Researcher: The target is a DUF5615 domain-containing protein from bacteria: MASVQFQADADLNQAILTGVIRRQPNINFQTATEADLEGLQDSEVLALSARQQRILVTHDRRTMPTEFAEFIVGNQSSGVLIVSRKTALETVIEELILIWSVSTAEEWSNRIAKIPL

The starting design is a minibinder of 92 residues: MSEKEKKLKERLKKKSNLTLKEYLKEKMKEEEFQNASEKEKVKLAKEIIREYLKKQFIIYDPEDPEDYETLMKAINKKNEKVEDIIEELRNQ

A model of the two together, with the target as the first chain:
Amino acid sequence: MASVQFQADADLNQAILTGVIRRQPNINFQTATEADLEGLQDSEVLALSARQQRILVTHDRRTMPTEFAEFIVGNQSSGVLIVSRKTALETVIEELILIWSVSTAEEWSNRIAKIPL
Amino acid sequence: MSEKEKKLKERLKKKSNLTLKEYLKEKMKEEEFQNASEKEKVKLAKEIIREYLKKQFIIYDPEDPEDYETLMKAINKKNEKVEDIIEELRNQ
Repeated sequence: MASVQFQADADLNQAILTGVIRRQPNINFQTATEADLEGLQDSEVLALSARQQRILVTHDRRTMPTEFAEFIVGNQSSGVLIVSRKTALETVIEELILIWSVSTAEEWSNRIAKIPL
Repeated sequence: MSEKEKKLKERLKKKSNLTLKEYLKEKMKEEEFQNASEKEKVKLAKEIIREYLKKQFIIYDPEDPEDYETLMKAINKKNEKVEDIIEELRNQ
């Protein structure tokens, strides 16, 4: 069973990624810079994350759910997590670590969820 | 195992690994769909799409107005194209 891996969207609060890695260095969490996401449209970001079998982590609660629904008409997604900017940073970090620890990459196929869970 | 952990695992079990087109194509093989009039086929497909998307959107609460709006926006956008989707699948 493949471990959960994450992809940070370009607009994700960097403190989330930094906090996750500090607490659990074994988590594979790719930065937007590493994936060269700046300037890509949502459909391109979804496709990149899917190809690398990464759950996309984003703040975009307004348009990403609709783009996700369009993407899975004909494509397999590796999953999307929508993180509220209003949620305490510690809570977001704890929940991402929980997801990594208790689930598998396959379980997130074609799924979208909000954080906090 | 915490209660939050247990709830997450239960919600992850209620998924479909199929794309929307694959799911709809399988449903279109069922006797109820095959025997329906063309008008009823459109209505059935809209219900199938709604049920599919509800499975993929976990932790979205229909009683929360913002979540409801998000879910309905996705459903309604697909419903606008349902006839085109059906026609495309028939030609495969």

Where do they meet?

Modeller: The site spans the target's helical stretches Pro65 to Gly74 and Glu95 to Trp108, the strand from Arg111 to Lys114, and nearby loops. Every structure and outcome here is computed, and none is measured.

Researcher: Is binding enhanced by R11L?

Modeller: No, predicted binding is essentially unaltered. This position in the binder's first helix hydrogen-bonds to target Arg111 through its backbone, which leucine does too. The starting design stays.

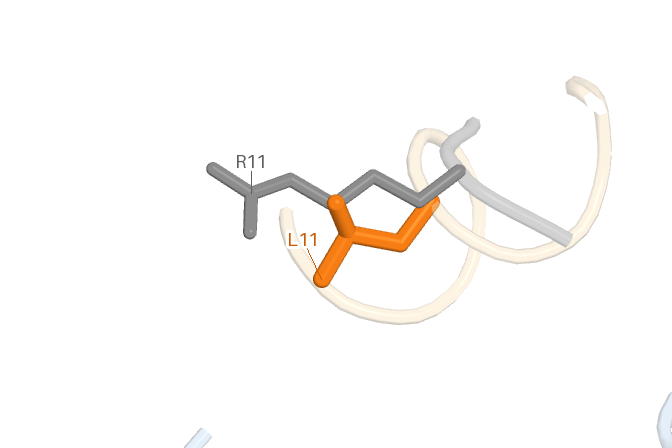
R11L is shown with the old side chain gray and the new orange; target residues, blue in other close-ups, are too distant to draw. Each close-up shows one of several predicted models, with close polar atoms joined by dashes; the description keeps to bonds found in a majority of the models.

Researcher: How does Q56W compare with the best design so far?

Modeller: Its predicted affinity falls far short. Gln56, in binder helix 4, rests against target Ile72 and Asn110 and shares a backbone hydrogen bond with Ile112. Tryptophan loses these contacts, probably because its bulk holds the backbones apart.

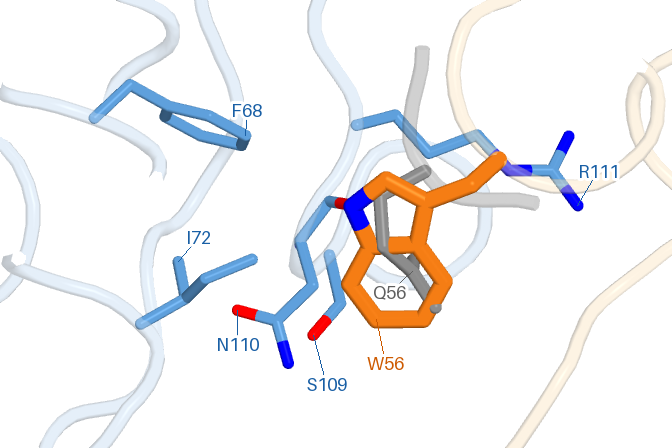
Q56W is shown with target Phe68, Ile72, Asn110 and Arg111.

Researcher: Evaluate how F57I affects the binder.

Modeller: It is predicted to underperform badly. The binder's loop residue Phe57 nestles among target Pro65, Phe68, Ala69 and Ile112, whereas isoleucine reaches only Ile112. The ring seems to fill a hydrophobic patch that a shorter, branched side chain cannot span.

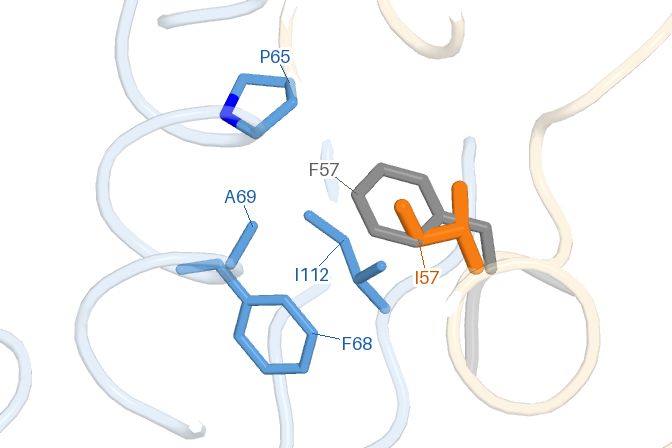
F57I is shown with target Pro65, Phe68, Ala69 and Ile112.

Researcher: Does L8Y enhance binding?

Modeller: No, modelled binding is about the same. Leu8, in binder helix 1, lies against target Trp108 and Leu117. Tyrosine keeps both, reaches Leu98 and Ile99, and hydrogen-bonds to Glu95, but the extra contacts bring no clear advantage.

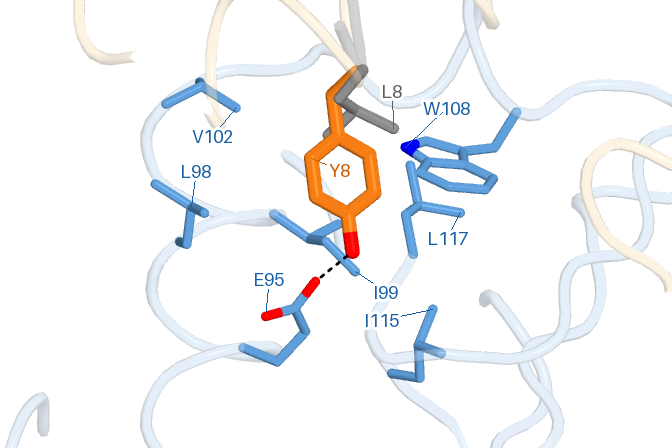
L8Y is shown with target Glu95, Leu98, Ile99, Trp108 and Leu117.

Researcher: How does the K4R mutant compare in affinity?

Modeller: It closely matches the best design so far in the predictions. Either positive side chain in binder helix 1 forms a salt bridge with target Glu95 and touches Leu98, so the two appear interchangeable.

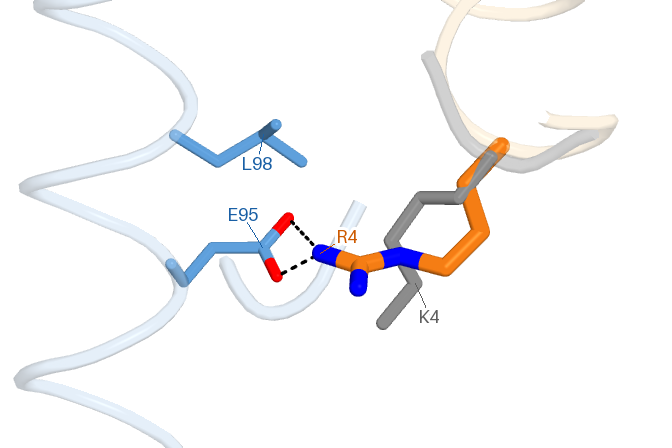
K4R is shown with target Glu95 and Leu98.

Researcher: Evaluate the effect of L12Y.

Modeller: It is expected to underperform by a wide margin. Leu12, in binder helix 1, contacts target Glu107 and Trp108 while its backbone hydrogen-bonds to Arg111. Tyrosine retains only Glu107, suggesting that the larger ring cannot settle where leucine sits.

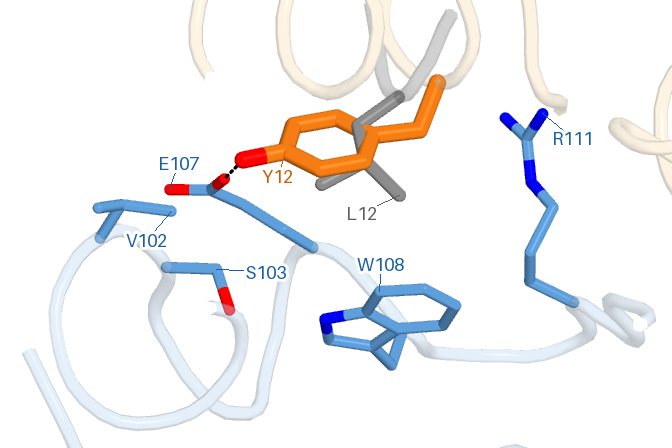
L12Y is shown with target Glu107, Trp108 and Arg111.

Researcher: Is binding enhanced by A74Q?

Modeller: No, predicted binding is diminished. Ala74, in binder helix 5, grazes target Ala69, while glutamine grazes Arg62 and Thr66. Contacts along the helix rearrange, and the salt bridge from binder Glu66 to target Arg61 disappears. The longer side chain may nudge the helix out of place.

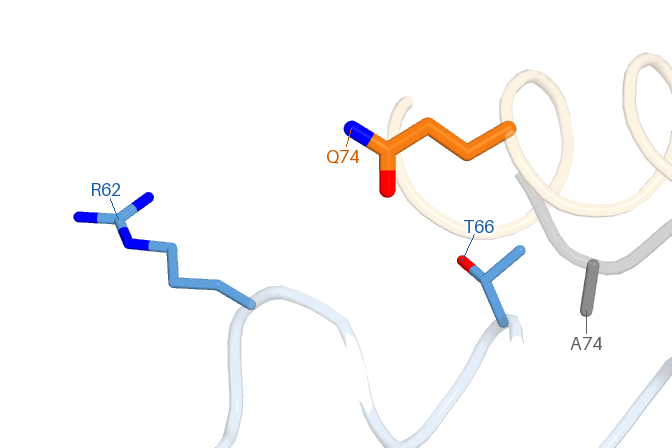
A74Q is shown with target Arg62 and Thr66, the old binder overlaid on the new pose.

Researcher: How does L20M compare with the best design so far?

Modeller: Its computed affinity is a close match. In binder helix 2, methionine preserves both the backbone hydrogen bond with target Ile72 and the hydrophobic contact with Val73.

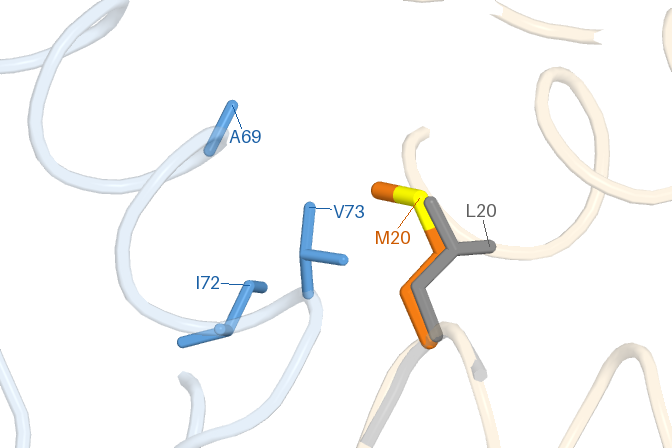
L20M is shown with target Ala69, Ile72 and Val73.

Researcher: Evaluate the L53G swap.

Modeller: It is predicted to do far worse. Leu53, in binder helix 4, only brushes target Ala69 and Ile72, so losing that contact explains little. Glycine may loosen the helix, which would fit binder Phe57 parting from target Pro65, and binder Glu66 from target Arg61.

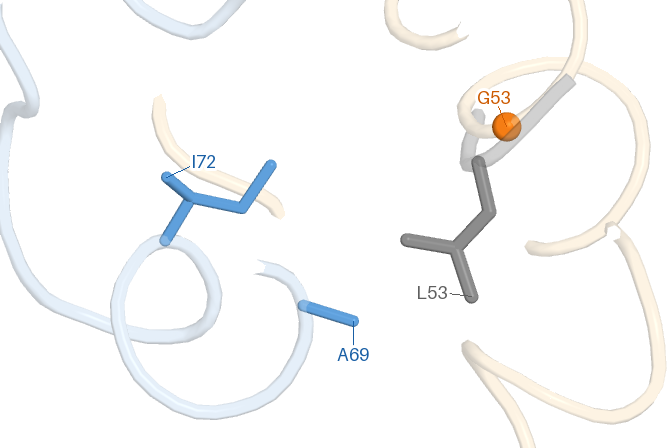
L53G is shown with target Ala69 and Ile72.

Researcher: Does K15H enhance binding?

Modeller: No, predicted binding is essentially unchanged. The binder's loop lysine hydrogen-bonds to the backbone of target Glu106 and lies along Glu107 and Arg111. Histidine holds none of these contacts, so they probably contribute little.

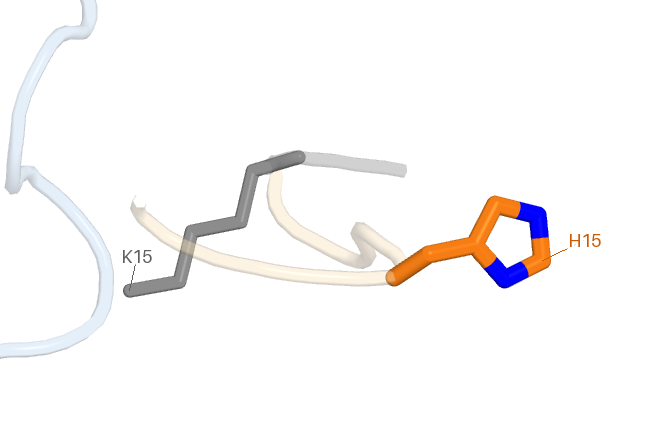
K15H is shown with the old binder overlaid on the new pose and no target residue near enough to draw.

Researcher: How does the Q56Y mutant compare in affinity?

Modeller: It is predicted to fall far short. Its placement on the target is too uncertain to read contacts from. As with tryptophan, an aromatic ring may crowd the backbone pairing with target Ile112.

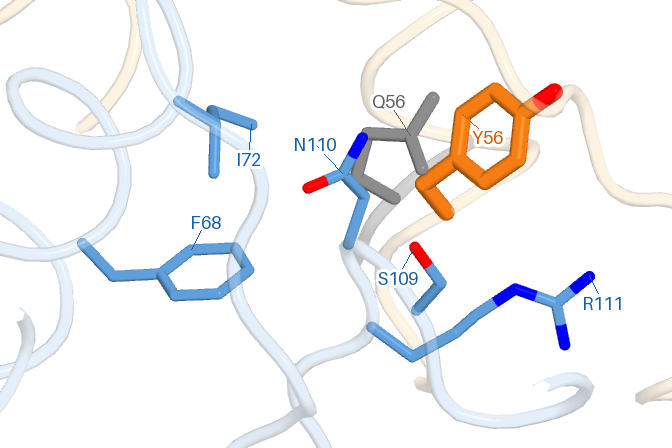
Q56Y is shown with target Phe68, Ile72, Asn110 and Arg111.

Researcher: Evaluate how L8E affects the binder.

Modeller: It underperforms heavily in the predictions. Glutamate gives up leucine's contacts with target Trp108 and Leu117, and binder Lys4 loses its hold on target Glu95 and Leu98. Since tyrosine is tolerated here, the likely problem is placing a charge against a hydrophobic surface.

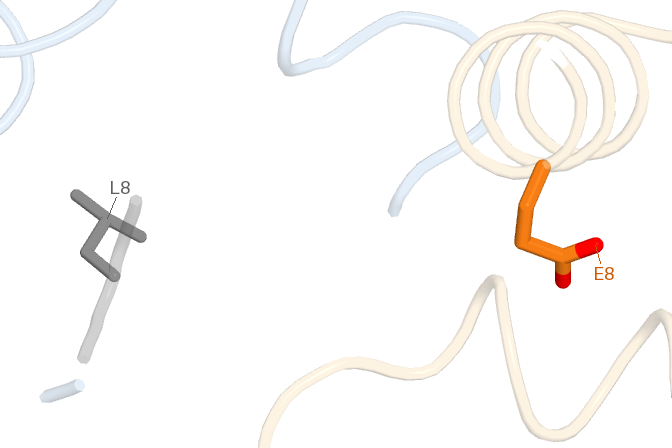
L8E is shown with the old binder overlaid on the new pose and no target residue near enough to draw.

Researcher: Is binding enhanced by I59G?

Modeller: Yes, predicted binding is enhanced, and this mutant becomes the best design so far. The binder's loop isoleucine leans on target Leu117, whereas glycine merely skims Lys114. However, binder Ile58 gains a backbone hydrogen bond with target Lys114. Glycine's flexibility plausibly lets the loop pair further along the target strand.

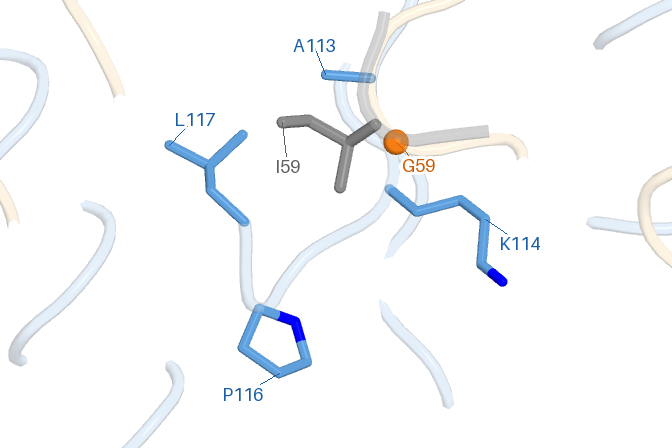
I59G is shown with target Ala113, Lys114, Pro116 and Leu117.

Researcher: With I59G carried forward, how does Q56S compare?

Modeller: Its predicted affinity closely matches the best design so far, so glutamine stays. Serine gives up the packing against target Ile72 and Asn110 but keeps the hydrogen bonds to the backbones of Asn110 and Ile112. Those bonds seem to matter more than filling space.

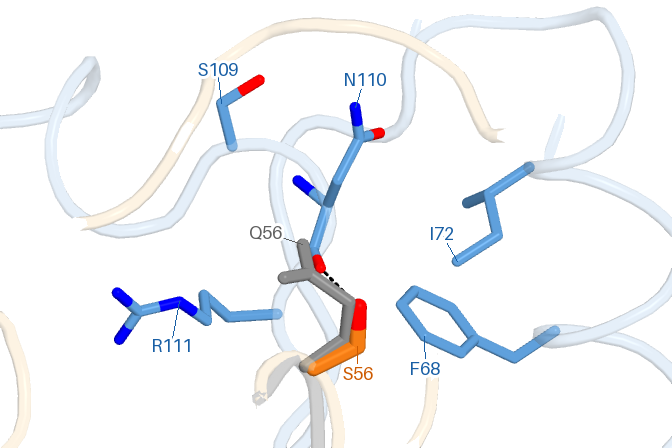
Q56S is shown with target Phe68, Ile72, Asn110 and Arg111.

Researcher: Evaluate the effect of E5I.

Modeller: It is expected to match the best design so far, and is not kept. In binder helix 1, isoleucine retains glutamate's contact with target Val102 and adds Leu98. Binder Leu8 loses target Ile99, perhaps offsetting the gain.

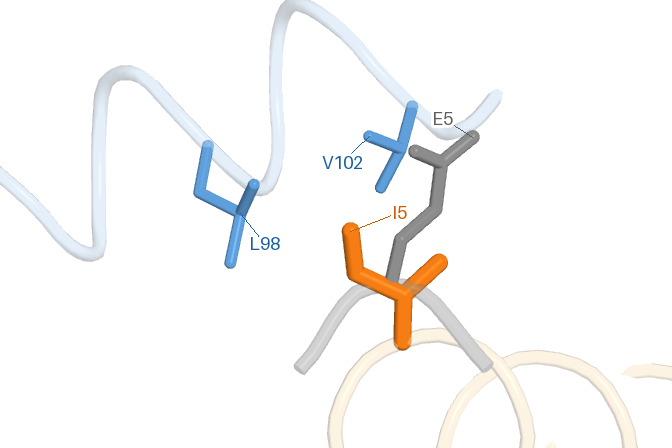
E5I is shown with target Leu98 and Val102.

Researcher: Does I58W enhance binding?

Modeller: No, modelled binding is essentially unaltered, so isoleucine stays. Both residues in this binder loop touch target Arg111 and Ala113 and pair with the backbone of Ile112 and Lys114. Tryptophan also reaches target Trp108 and Leu117, without evident benefit.

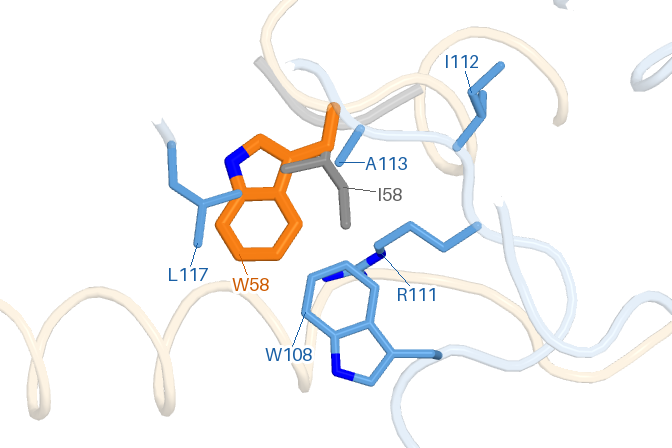
I58W is shown with target Trp108, Arg111, Ile112, Ala113 and Leu117.

Researcher: How does K78V compare with the best design so far?

Modeller: It outperforms that design in predicted affinity and is carried forward. Lys78, in binder helix 5, touches target Val73 and forms a salt bridge with Glu70. Valine sits against target Ala69 and Val73, while binder Lys77 gains target Glu70 and binder Ile85 gains target Val73. A compact hydrophobic residue probably seats the helix better on this nonpolar patch.

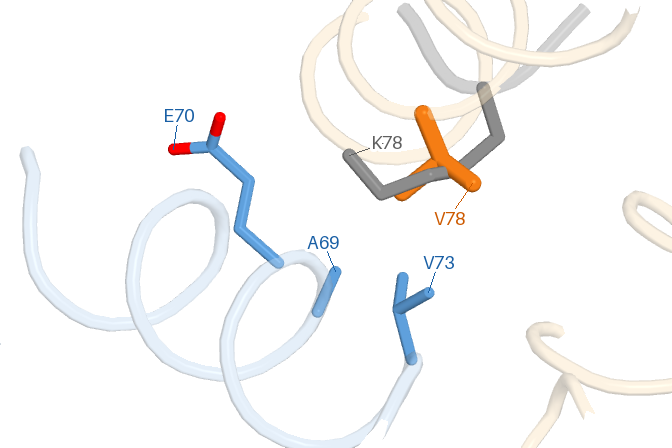
K78V is shown with target Ala69, Glu70 and Val73.

Researcher: Evaluate the L89I swap.

Modeller: It is predicted to match the best design so far, and leucine stays. Neither side chain at this position in binder helix 5 makes lasting contact with the target.

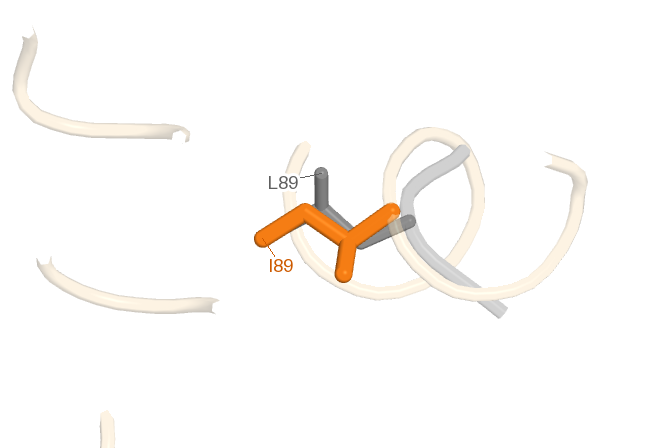
L89I is shown with no target residue near enough to draw.

Researcher: Which design is best overall?

Modeller: I59G+K78V, which has a confidently modelled interface and is predicted to bind far better than the start: MSEKEKKLKERLKKKSNLTLKEYLKEKMKEEEFQNASEKEKVKLAKEIIREYLKKQFIGYDPEDPEDYETLMKAINKVNEKVEDIIEELRNQ

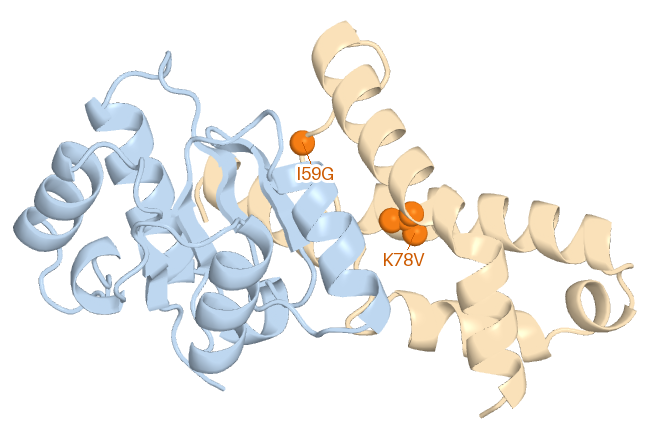
The whole I59G+K78V complex is shown with the target pale blue, the binder pale orange and the changed side chains as orange spheres.

Researcher: What does this target want from a binder?

Modeller: The predictions favor backbone pairing from binder positions 56 and 58 to target Ile112 and Lys114, flanked by hydrophobic packing. On the binder, that means glutamine or serine at 56, phenylalanine at 57, isoleucine or tryptophan at 58, and glycine at 59. They also favor leucine or tyrosine at binder position 8 and leucine at 12, against target Trp108, and valine at binder position 78, against target Ala69 and Val73. Either lysine or arginine at binder position 4 pairs with target Glu95.

Within the binder, the predictions argue against aromatic bulk at 56 or 12, isoleucine at 57, a negative charge at 8, glycine at helical position 53, and glutamine in place of the small Ala74. They give little reward for extra side-chain contacts alone.